# Nanobody recognition of an alanine-rich helix on ketohydroxyglutarate aldolase

## The target and its site

The target is ketohydroxyglutarate aldolase from Thermocrispum, an enzyme; the chain used here may be only one domain of it. The binder is a nanobody of 122 residues. Every structure and every outcome described below is a computer prediction, and none has been measured. Both chains are numbered sequentially from their first residue.

Target sequence: MVVAAQQQVLISVDTDVPEQISDIAARLAAAGLDVSAVHDTISVITGTADEDVIGALEQIPGVVEIERQRSVGIAPPESDVQ

Starting binder sequence: QVQLVESGGGSVQPGGSLRLSCVVSGYSISDAVIGWFRQVPGKGLEWVSGIVPSTGDAYYADSVKGRFTISQDNAKNTVYLQMNSLKPEDTAMYYCAAREIYGGILLGIEYWGKGTQVTVSS

Structure prediction before any mutation:
């Protein structure tokens, strides 16, 4: 059984259309990205996702490219909500 | 205060169906991203499905595509997860979670429910 591994990703987005980067970030979050930051000025969204989710994120409208960043290993689940 | 309450879990035989509900109070689901997650004891948290209630865009993990359907009822401020063709490997504690959108911006604040147990066994 494959245990989900979290990967840090940098997602370049296309904001040439009237769609705002925040709308793209909401779609990514709904599709399983744990969004860490939205960088409007450089059209980049950063976050973490399970390895098996990343391929589907590439298909979300507005996503240009997904770069895997330095591996941080298997992160513990976010089980402690404040 | 924002609160999420899951319900609808239970025990069913393989091939059965359950519908989970996530009732949100203190915040409109139209201003949020809602996700369903599940956890088997001793395993990591697994994303199952998510929805953007303002647009109705819905997403599913490959393991549940074609069997689970996420939906919403804005009048009841509720998100549902219809689970059909259940398998023993779907056995888990199921959680809903919300990320706020305020002024068109996805916030870093997350809210989680306490979970509802789903058990699929003969």
């Amino acid at each position: 059984m494959v245990v989900a591994a979290q990967q840090q990703v940098l997602i370049s987005v296309d904001t040439d259309v009237p769609e705002q980067i925040s709308d793209i970030a909401a779609r990514l979050a709904a599709a399983g990205l744990d969004v860490s930051a939205v960088h409007d000025t450089i059209s980049v969204i950063t976050g973490t996702a399970d390895e098996d989710v990343i391929g589907a994120l590439e298909q979300i409208p507005g996503v240009v490219e997904i770069e895997r960043q330095r591996s941080v290993g298997i992160a513990p689940p976010e089980s402690d909500v404040q | 205060q924002v609160q999420l309450v899951e319900s609808g879990g239970g025990s069913v035989q393989p091939g059965g169906s359950l519908r989970l509900s996530c009732v949100v109070s203190g915040y409109s689901i139209s201003d949020a991203v809602i996700g369903w997650f599940r956890q088997v004891p001793g395993k990591g948290l697994e994303w199952v499905s998510g929805i953007v209630p303002s647009t109705g865009d819905a997403y599913y993990a490959d393991s549940v595509k074609g069997r689970f359907t996420i939906s919403q009822d804005n009048a009841k401020n509720t998100v549902y997860l219809q689970m059909n063709s259940l398998k023993p490997e779907d056995t888990a504690m199921y959680y809903c979670a919300a990320r706020e959108i305020y002024g068109g911006i996805l916030l870093g604040i997350e809210y989680w429910g306490k979970g509802t147990q789903v058990t699929v066994s003969s």

The site centers on a target helix with a surface of small residues: S22, A25, A26, A29, A30 and A31. Two charges interrupt this mostly nonpolar face, the positive R27 on the helix and the negative D34 on the neighboring strand. V35, G32, V53 and I60 of the target add further surface around it.

In the starting model, binder V33 in CDR1 lies against target A26, A29 and A30, while framework W47 covers A31, G32 and V53. In CDR2, binder Y59 rests on target R27, A30, A31 and I60, and D57 forms a salt bridge with R27. In CDR3, binder R99 pairs with target D34 and its side chain hydrogen-bonds to the backbone of V35. The backbone of binder G104 hydrogen-bonds to S22, and L106 sits against A25 and V35. One feature looks unfavorable: binder E110 lies near target D34, and both are negative.

## The center of CDR2 and the tip of CDR3

Trial 1 is V52->G in CDR2. Adding V52->G to the binder should make binding much weaker, so the starting design remains the parent. In the parent, V52 makes only light contact with target A26, R27 and A30. With glycine, the model no longer settles on a reliable placement. Glycine has no side chain to offer this small, largely nonpolar surface, which may contribute, but such light contacts do not by themselves explain so large a drop.

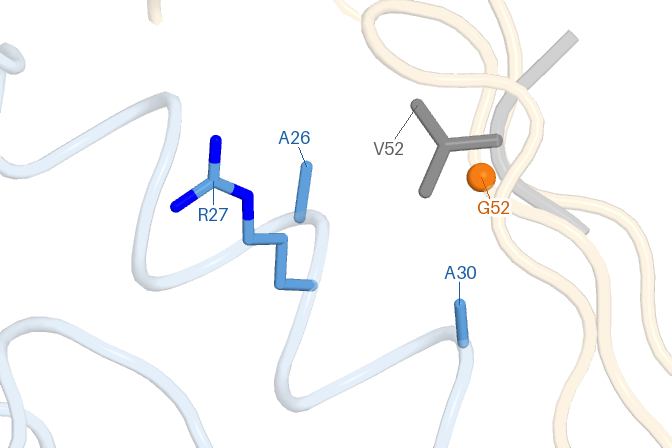
V52->G in CDR2 of the binder, with target residues A26, R27 and A30. Each close-up shows one of several predicted models, with close polar atoms joined by dashes; the description keeps to bonds found in a majority of the models.

Trial 2 combines T55->V in CDR2 with G104->W in CDR3. Binding-wise, the T55->V/G104->W variant is predicted to be impaired, and the parent is kept. T55 has no steady target contact in the parent, and V55 only grazes target R27. At the CDR3 tip, the backbone hydrogen bond from G104 to S22 disappears, and W104 lies against P18 and E19 instead. The whole pose shifts, and binder V52 now rests on R27. One inference is that the bulky tryptophan displaces the loop from S22, although the pair does not separate its effect from that of T55->V.

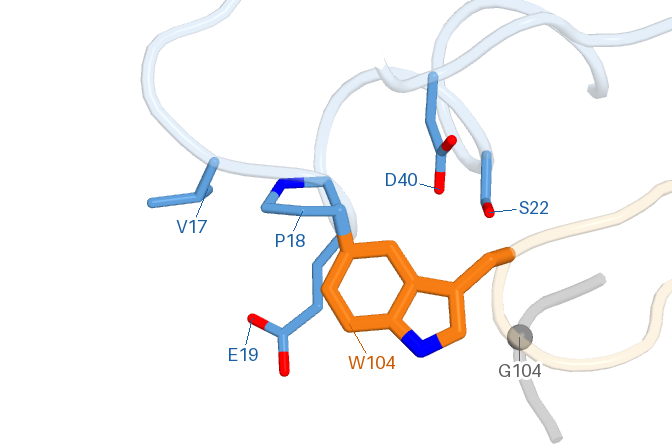
G104->W in CDR3 of the binder, with target residues V17, P18, E19, S22 and D40.

Trial 3 is Y59->R in CDR2. What is modeled in this case is Y59->R, and it appears to impair binding to the target severely; the parent does not change. Y59 is a broad contact in the parent, covering target R27, A30, A31 and I60. The arginine variant has no dependable pose, so its replacement contacts cannot be read. A likely factor is charge: the substitution puts a second positive side chain where the target already presents R27.

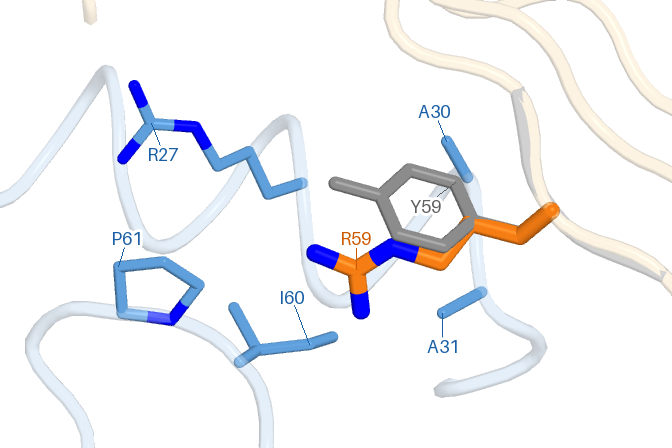
Y59->R in CDR2 of the binder, with target residues R27, A30, A31, I60 and P61.

Trial 4 combines D31->N in CDR1 with G104->W in CDR3. Adding D31->N/G104->W to the binder should make binding weaker, and the starting design is still the parent. Residue 31 has no steady target contact as either aspartate or asparagine. At position 104, the backbone hydrogen bond to S22 is lost again, and the tryptophan only brushes S22 and D40. It lands differently from the tryptophan in trial 2, which suggests that this large side chain finds no settled place here. The share owed to D31->N remains open.

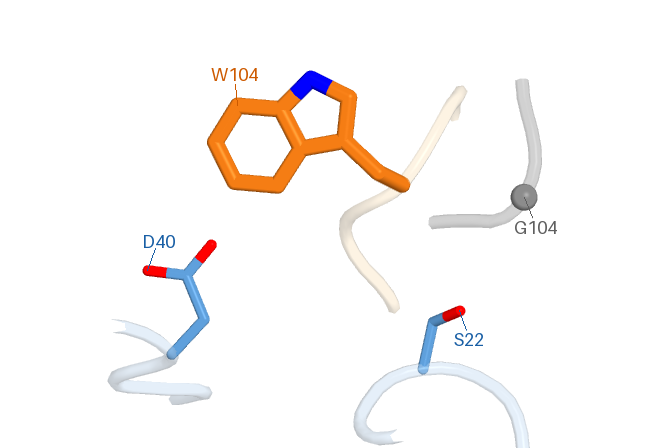
G104->W in CDR3 of the binder, with target residues S22 and D40.

## The far side of CDR3 and the Y59 contact

Trial 5 is L107->T in CDR3. Binding-wise, the L107->T variant is predicted to be improved, and it becomes the new parent. Neither the leucine nor the threonine makes a steady contact with the target. The substitution exchanges a greasy side chain for a smaller, polar one, but the contacts do not show why that should help.

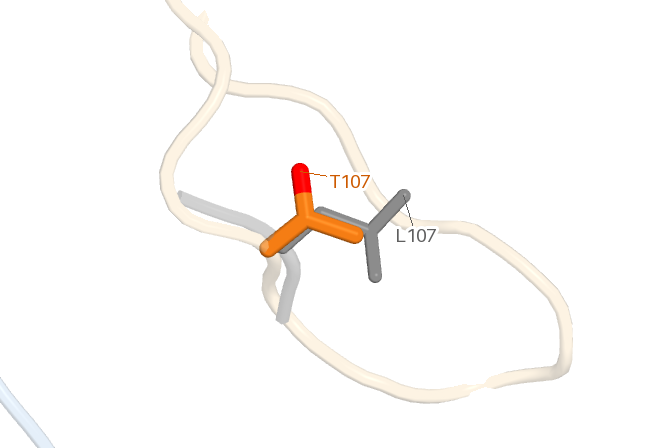
L107->T in CDR3 of the binder, with no target residue close enough to be drawn.

Trial 6 is Y59->H, made in the parent that now carries T107. What is modeled in this case is Y59->H, and it appears to impair binding to the target, so the parent stays. Histidine still rests on target A30 and A31 but loses the tyrosine's contacts with R27 and I60. Binder G50 gains a backbone-to-backbone hydrogen bond with A30, which evidently does not make up the difference in the prediction. Histidine's smaller ring probably covers less of this surface.

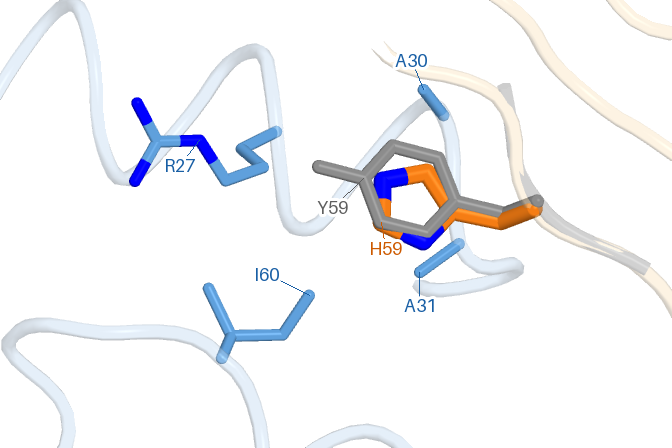
Y59->H in CDR2 of the binder, with target residues R27, A30, A31 and I60.

Trial 7 is Y59->S. Adding Y59->S to the binder should make binding much weaker, and the parent is retained. The tyrosine's contacts with R27, A30, A31 and I60 have no readable successor, because the model finds no trustworthy pose. Serine is small and has no ring, so it likely cannot cover the same patch.

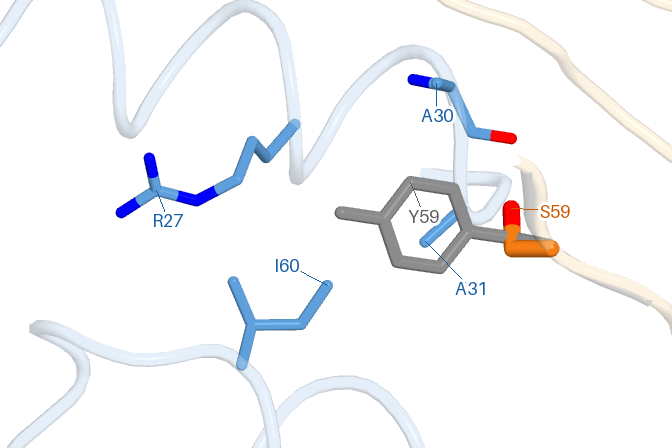
Y59->S in CDR2 of the binder, with target residues R27, A30, A31 and I60.

Trial 8 combines Y59->H with G104->P. Binding-wise, the Y59->H/G104->P variant is predicted to be greatly impaired, and the parent is unchanged. Here G104 only lightly touches S22 in the parent model, and the double variant yields no reliable pose at either position. Y59->H alone, in trial 6, costs less. That points to an added penalty from the proline, perhaps because it is more rigid than glycine, though G104->P is never tested by itself.

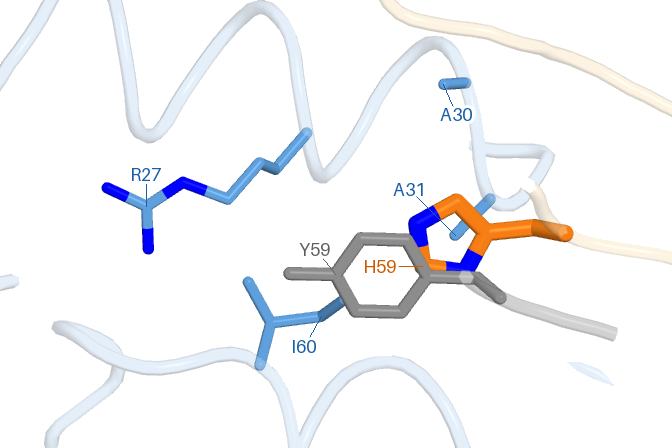
Y59->H in CDR2 of the binder, with target residues R27, A30, A31 and I60.

## CDR2 against the helix, beside the R99 anchor

Trial 9 combines V52->A in CDR2 with R99->W in CDR3. What is modeled in this case is V52->A/R99->W, and it appears to impair binding to the target severely; the parent holds. V52 lightly touches A26, R27 and A30, while R99 lies against target V35 and hydrogen-bonds to its backbone through the side chain. Neither replacement has a confident placement. Tryptophan lacks arginine's positive charge, a plausible loss beside target D34, but the two substitutions cannot be told apart here.

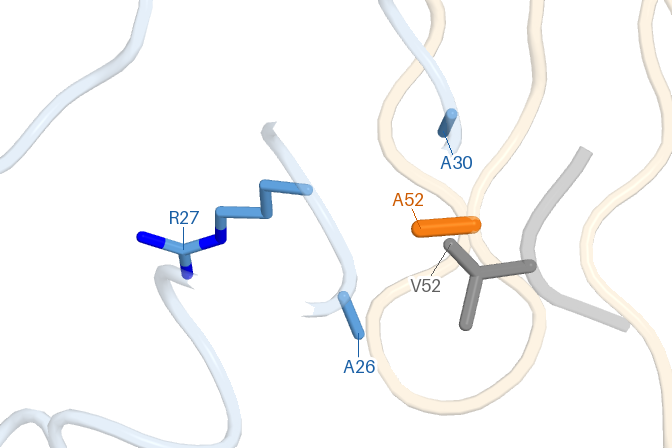
V52->A in CDR2 of the binder, with target residues A26, R27 and A30.

Trial 10 is G50->L in CDR2. Adding G50->L to the binder should make binding much weaker, and the parent carries on as before. G50 lightly touches target A30, and the leucine variant gives no pose that can be trusted. The likely issue is size: a leucine side chain may not fit where glycine lets the binder come close to the helix.

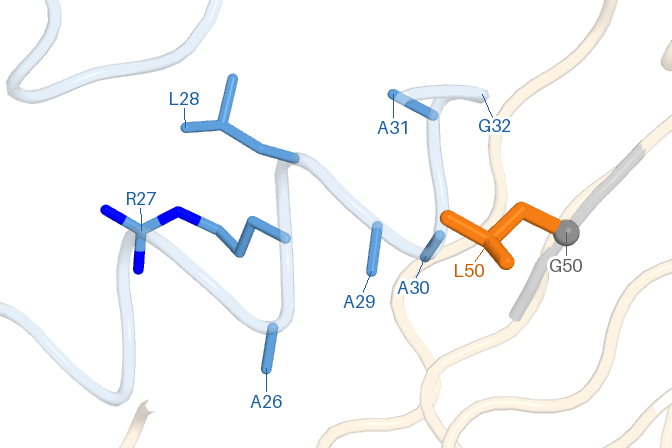
G50->L in CDR2 of the binder, with target residues A26, R27, L28, A29, A30, A31 and G32.

Trial 11 is V52->Q. Binding-wise, the V52->Q variant is predicted to be greatly impaired, and the parent is kept. The valine's light contacts with A26, R27 and A30 give way to an unresolved pose. Glutamine is longer and polar, which may suit the alanine surface poorly. With V52->G as the other single substitution here, the predictions suggest that valine's modest nonpolar side chain matters more than its few contacts imply.

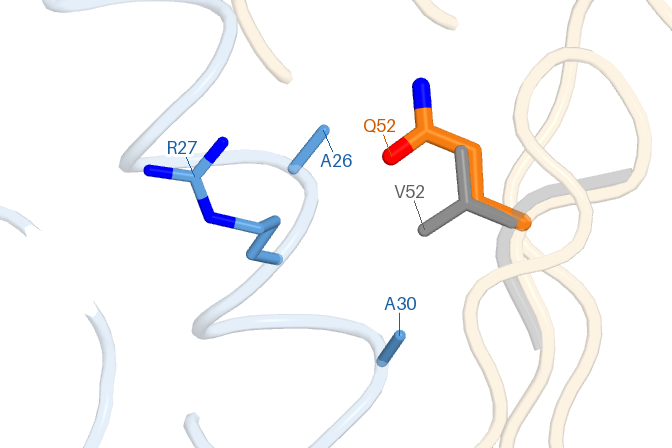
V52->Q in CDR2 of the binder, with target residues A26, R27 and A30.

## The L106 contact, its CDR3 neighbors and Y59

Trial 12 is L106->T in CDR3. What is modeled in this case is L106->T, and it appears to impair binding to the target severely, leaving the parent in place. L106 sits against target A25 and V35, whereas T106 only grazes V35. Other contacts rearrange: binder V52 rests on A26, and R99 moves onto A29 and hydrogen-bonds to the backbone of target L33. Binder E110 is also no longer close to D34. None of this offsets the predicted loss, which fits threonine being smaller and more polar than leucine at a nonpolar contact.

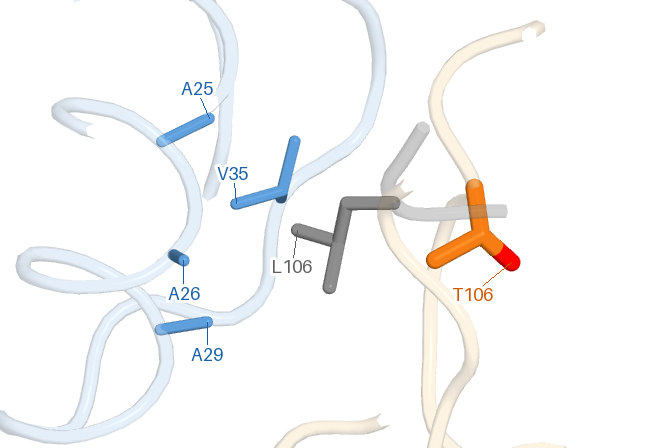
L106->T in CDR3 of the binder, with target residues A25, A26, A29 and V35.

Trial 13 combines Y59->M in CDR2 with I105->E in CDR3. Adding Y59->M/I105->E to the binder should make binding much weaker, and the parent stands. Y59 again loses its defined contacts with R27, A30, A31 and I60, and I105 loses a light touch on S22. Methionine is nonpolar but not aromatic, and glutamate brings a negative charge to CDR3. Either could contribute, and the model, lacking a firm pose, does not say which.

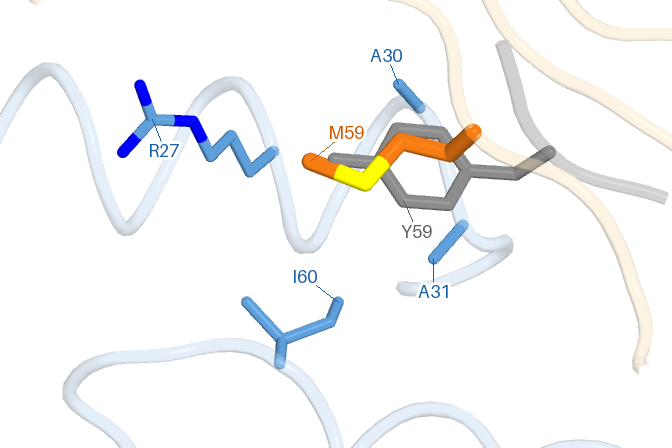
Y59->M in CDR2 of the binder, with target residues R27, A30, A31 and I60.

Trial 14 is E100->I in CDR3. Binding-wise, the E100->I variant is predicted to be improved, and it becomes the new parent, now carrying both I100 and T107. Residue 100 has no steady target contact before or after. Elsewhere, the backbone of binder L106 gains a hydrogen bond to S22. That may help, but the link between it and a side chain that does not reach the target is unclear.

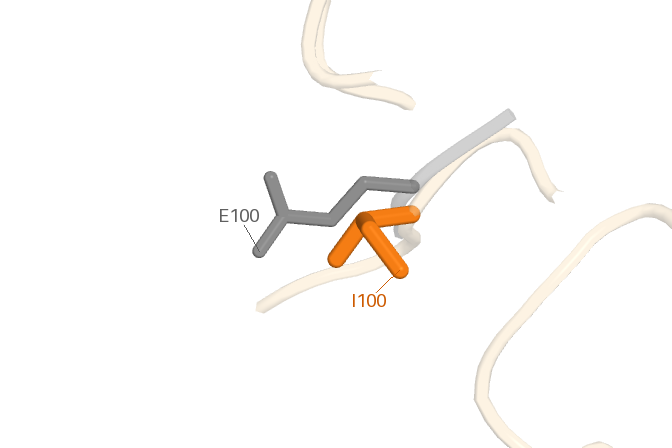
E100->I in CDR3 of the binder, with no target residue close enough to be drawn.

Trial 15 combines Y59->W in CDR2 with I101->V in CDR3. What is modeled in this case is Y59->W/I101->V, and it appears to impair binding to the target severely, so the parent is retained. Y59 has its usual four contacts in the parent, and I101 lightly touches A26; the variant has no reliable pose for either. Tryptophan keeps an aromatic character but is larger than tyrosine, so size may be a problem, with the caveat that I101->V changes at the same time.

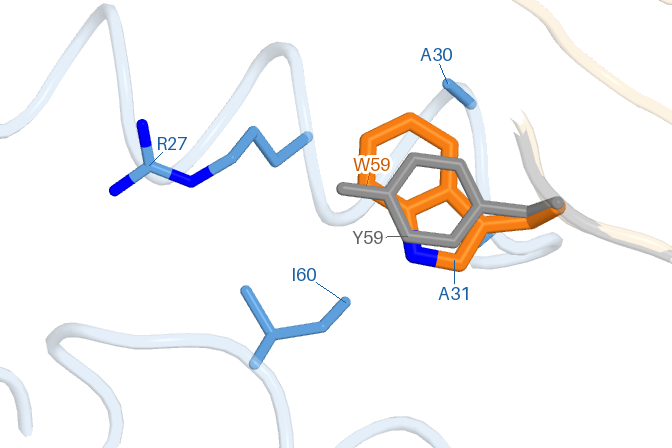
Y59->W in CDR2 of the binder, with target residues R27, A30, A31 and I60.

## CDR1 and the outer edge of CDR2

Trial 16 combines D31->N in CDR1 with T55->V in CDR2. Adding D31->N/T55->V to the binder should make binding tighter, and this variant becomes the new parent. Residue 31 still has no steady target contact, and V55 adds only a light touch on R27. Nearby, binder W47 now also rests on A30, and G50 forms a backbone-to-backbone hydrogen bond with A30. These gains are consistent with a closer fit to the helix, but neither substitution can be credited alone.

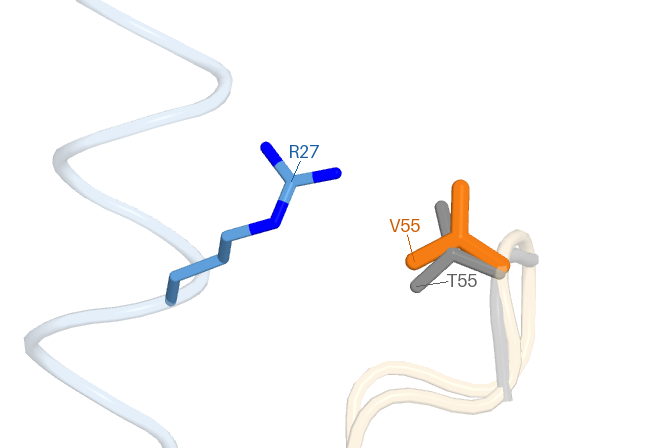
T55->V in CDR2 of the binder, with target residue R27.

## The resulting complex

The best design overall is the trial 16 variant. It carries D31->N, T55->V, E100->I and L107->T, and it is predicted to bind far better than the starting design, with a confidently modeled interface.

Final binder sequence: QVQLVESGGGSVQPGGSLRLSCVVSGYSISNAVIGWFRQVPGKGLEWVSGIVPSVGDAYYADSVKGRFTISQDNAKNTVYLQMNSLKPEDTAMYYCAARIIYGGILTGIEYWGKGTQVTVSS

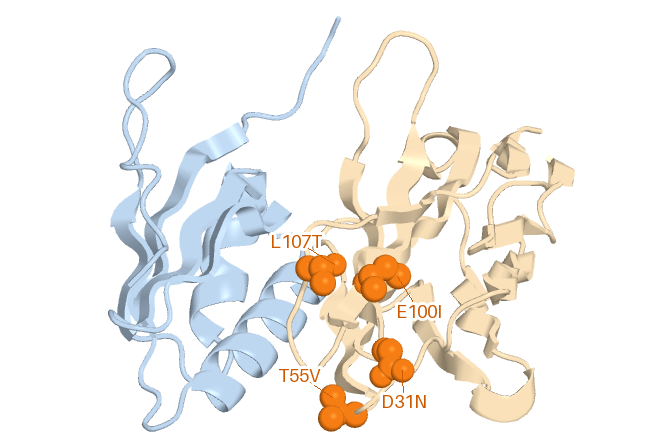
The whole final complex, with the target in pale blue, the binder in pale orange, and side chains that differ from the start as orange spheres.

## What this target wants from a binder

The predictions favor a close, mostly nonpolar fit to the alanine-rich helix, held at its edges by matched charges. Tyrosine at position 59 is the clearest preference. Arginine, histidine and serine are all predicted to be worse there on their own, as are methionine and tryptophan in combination with other changes. A broad tyrosine contact over R27, A30, A31 and I60 is therefore the one to keep.

Position 52 favors valine. Glycine and glutamine are each predicted to be much weaker, and alanine fares no better alongside R99->W. Position 50 favors glycine over leucine, consistent with little spare room near A30. Position 106 favors a nonpolar side chain of leucine's size against A25 and V35, since threonine gives up most of that contact.

At position 104, the predictions favor keeping glycine, whose backbone reaches S22. Tryptophan and proline appear only in weaker combinations, so the case against them is suggestive, not isolated. For charge, the final model keeps binder D57 paired with target R27, and R99 paired with D34. D57 is never varied, and R99 is varied only together with V52, so their value is inferred mainly from the contacts. Binder E110 still sits near D34 with the same charge, an untested weak point.

Finally, the predicted gains come from residues that touch the target lightly or not at all: 31, 55, 100 and 107. The predictions favor leaving the central contacts intact and exploring such peripheral positions, while accepting that the contacts do not fully explain why these changes help.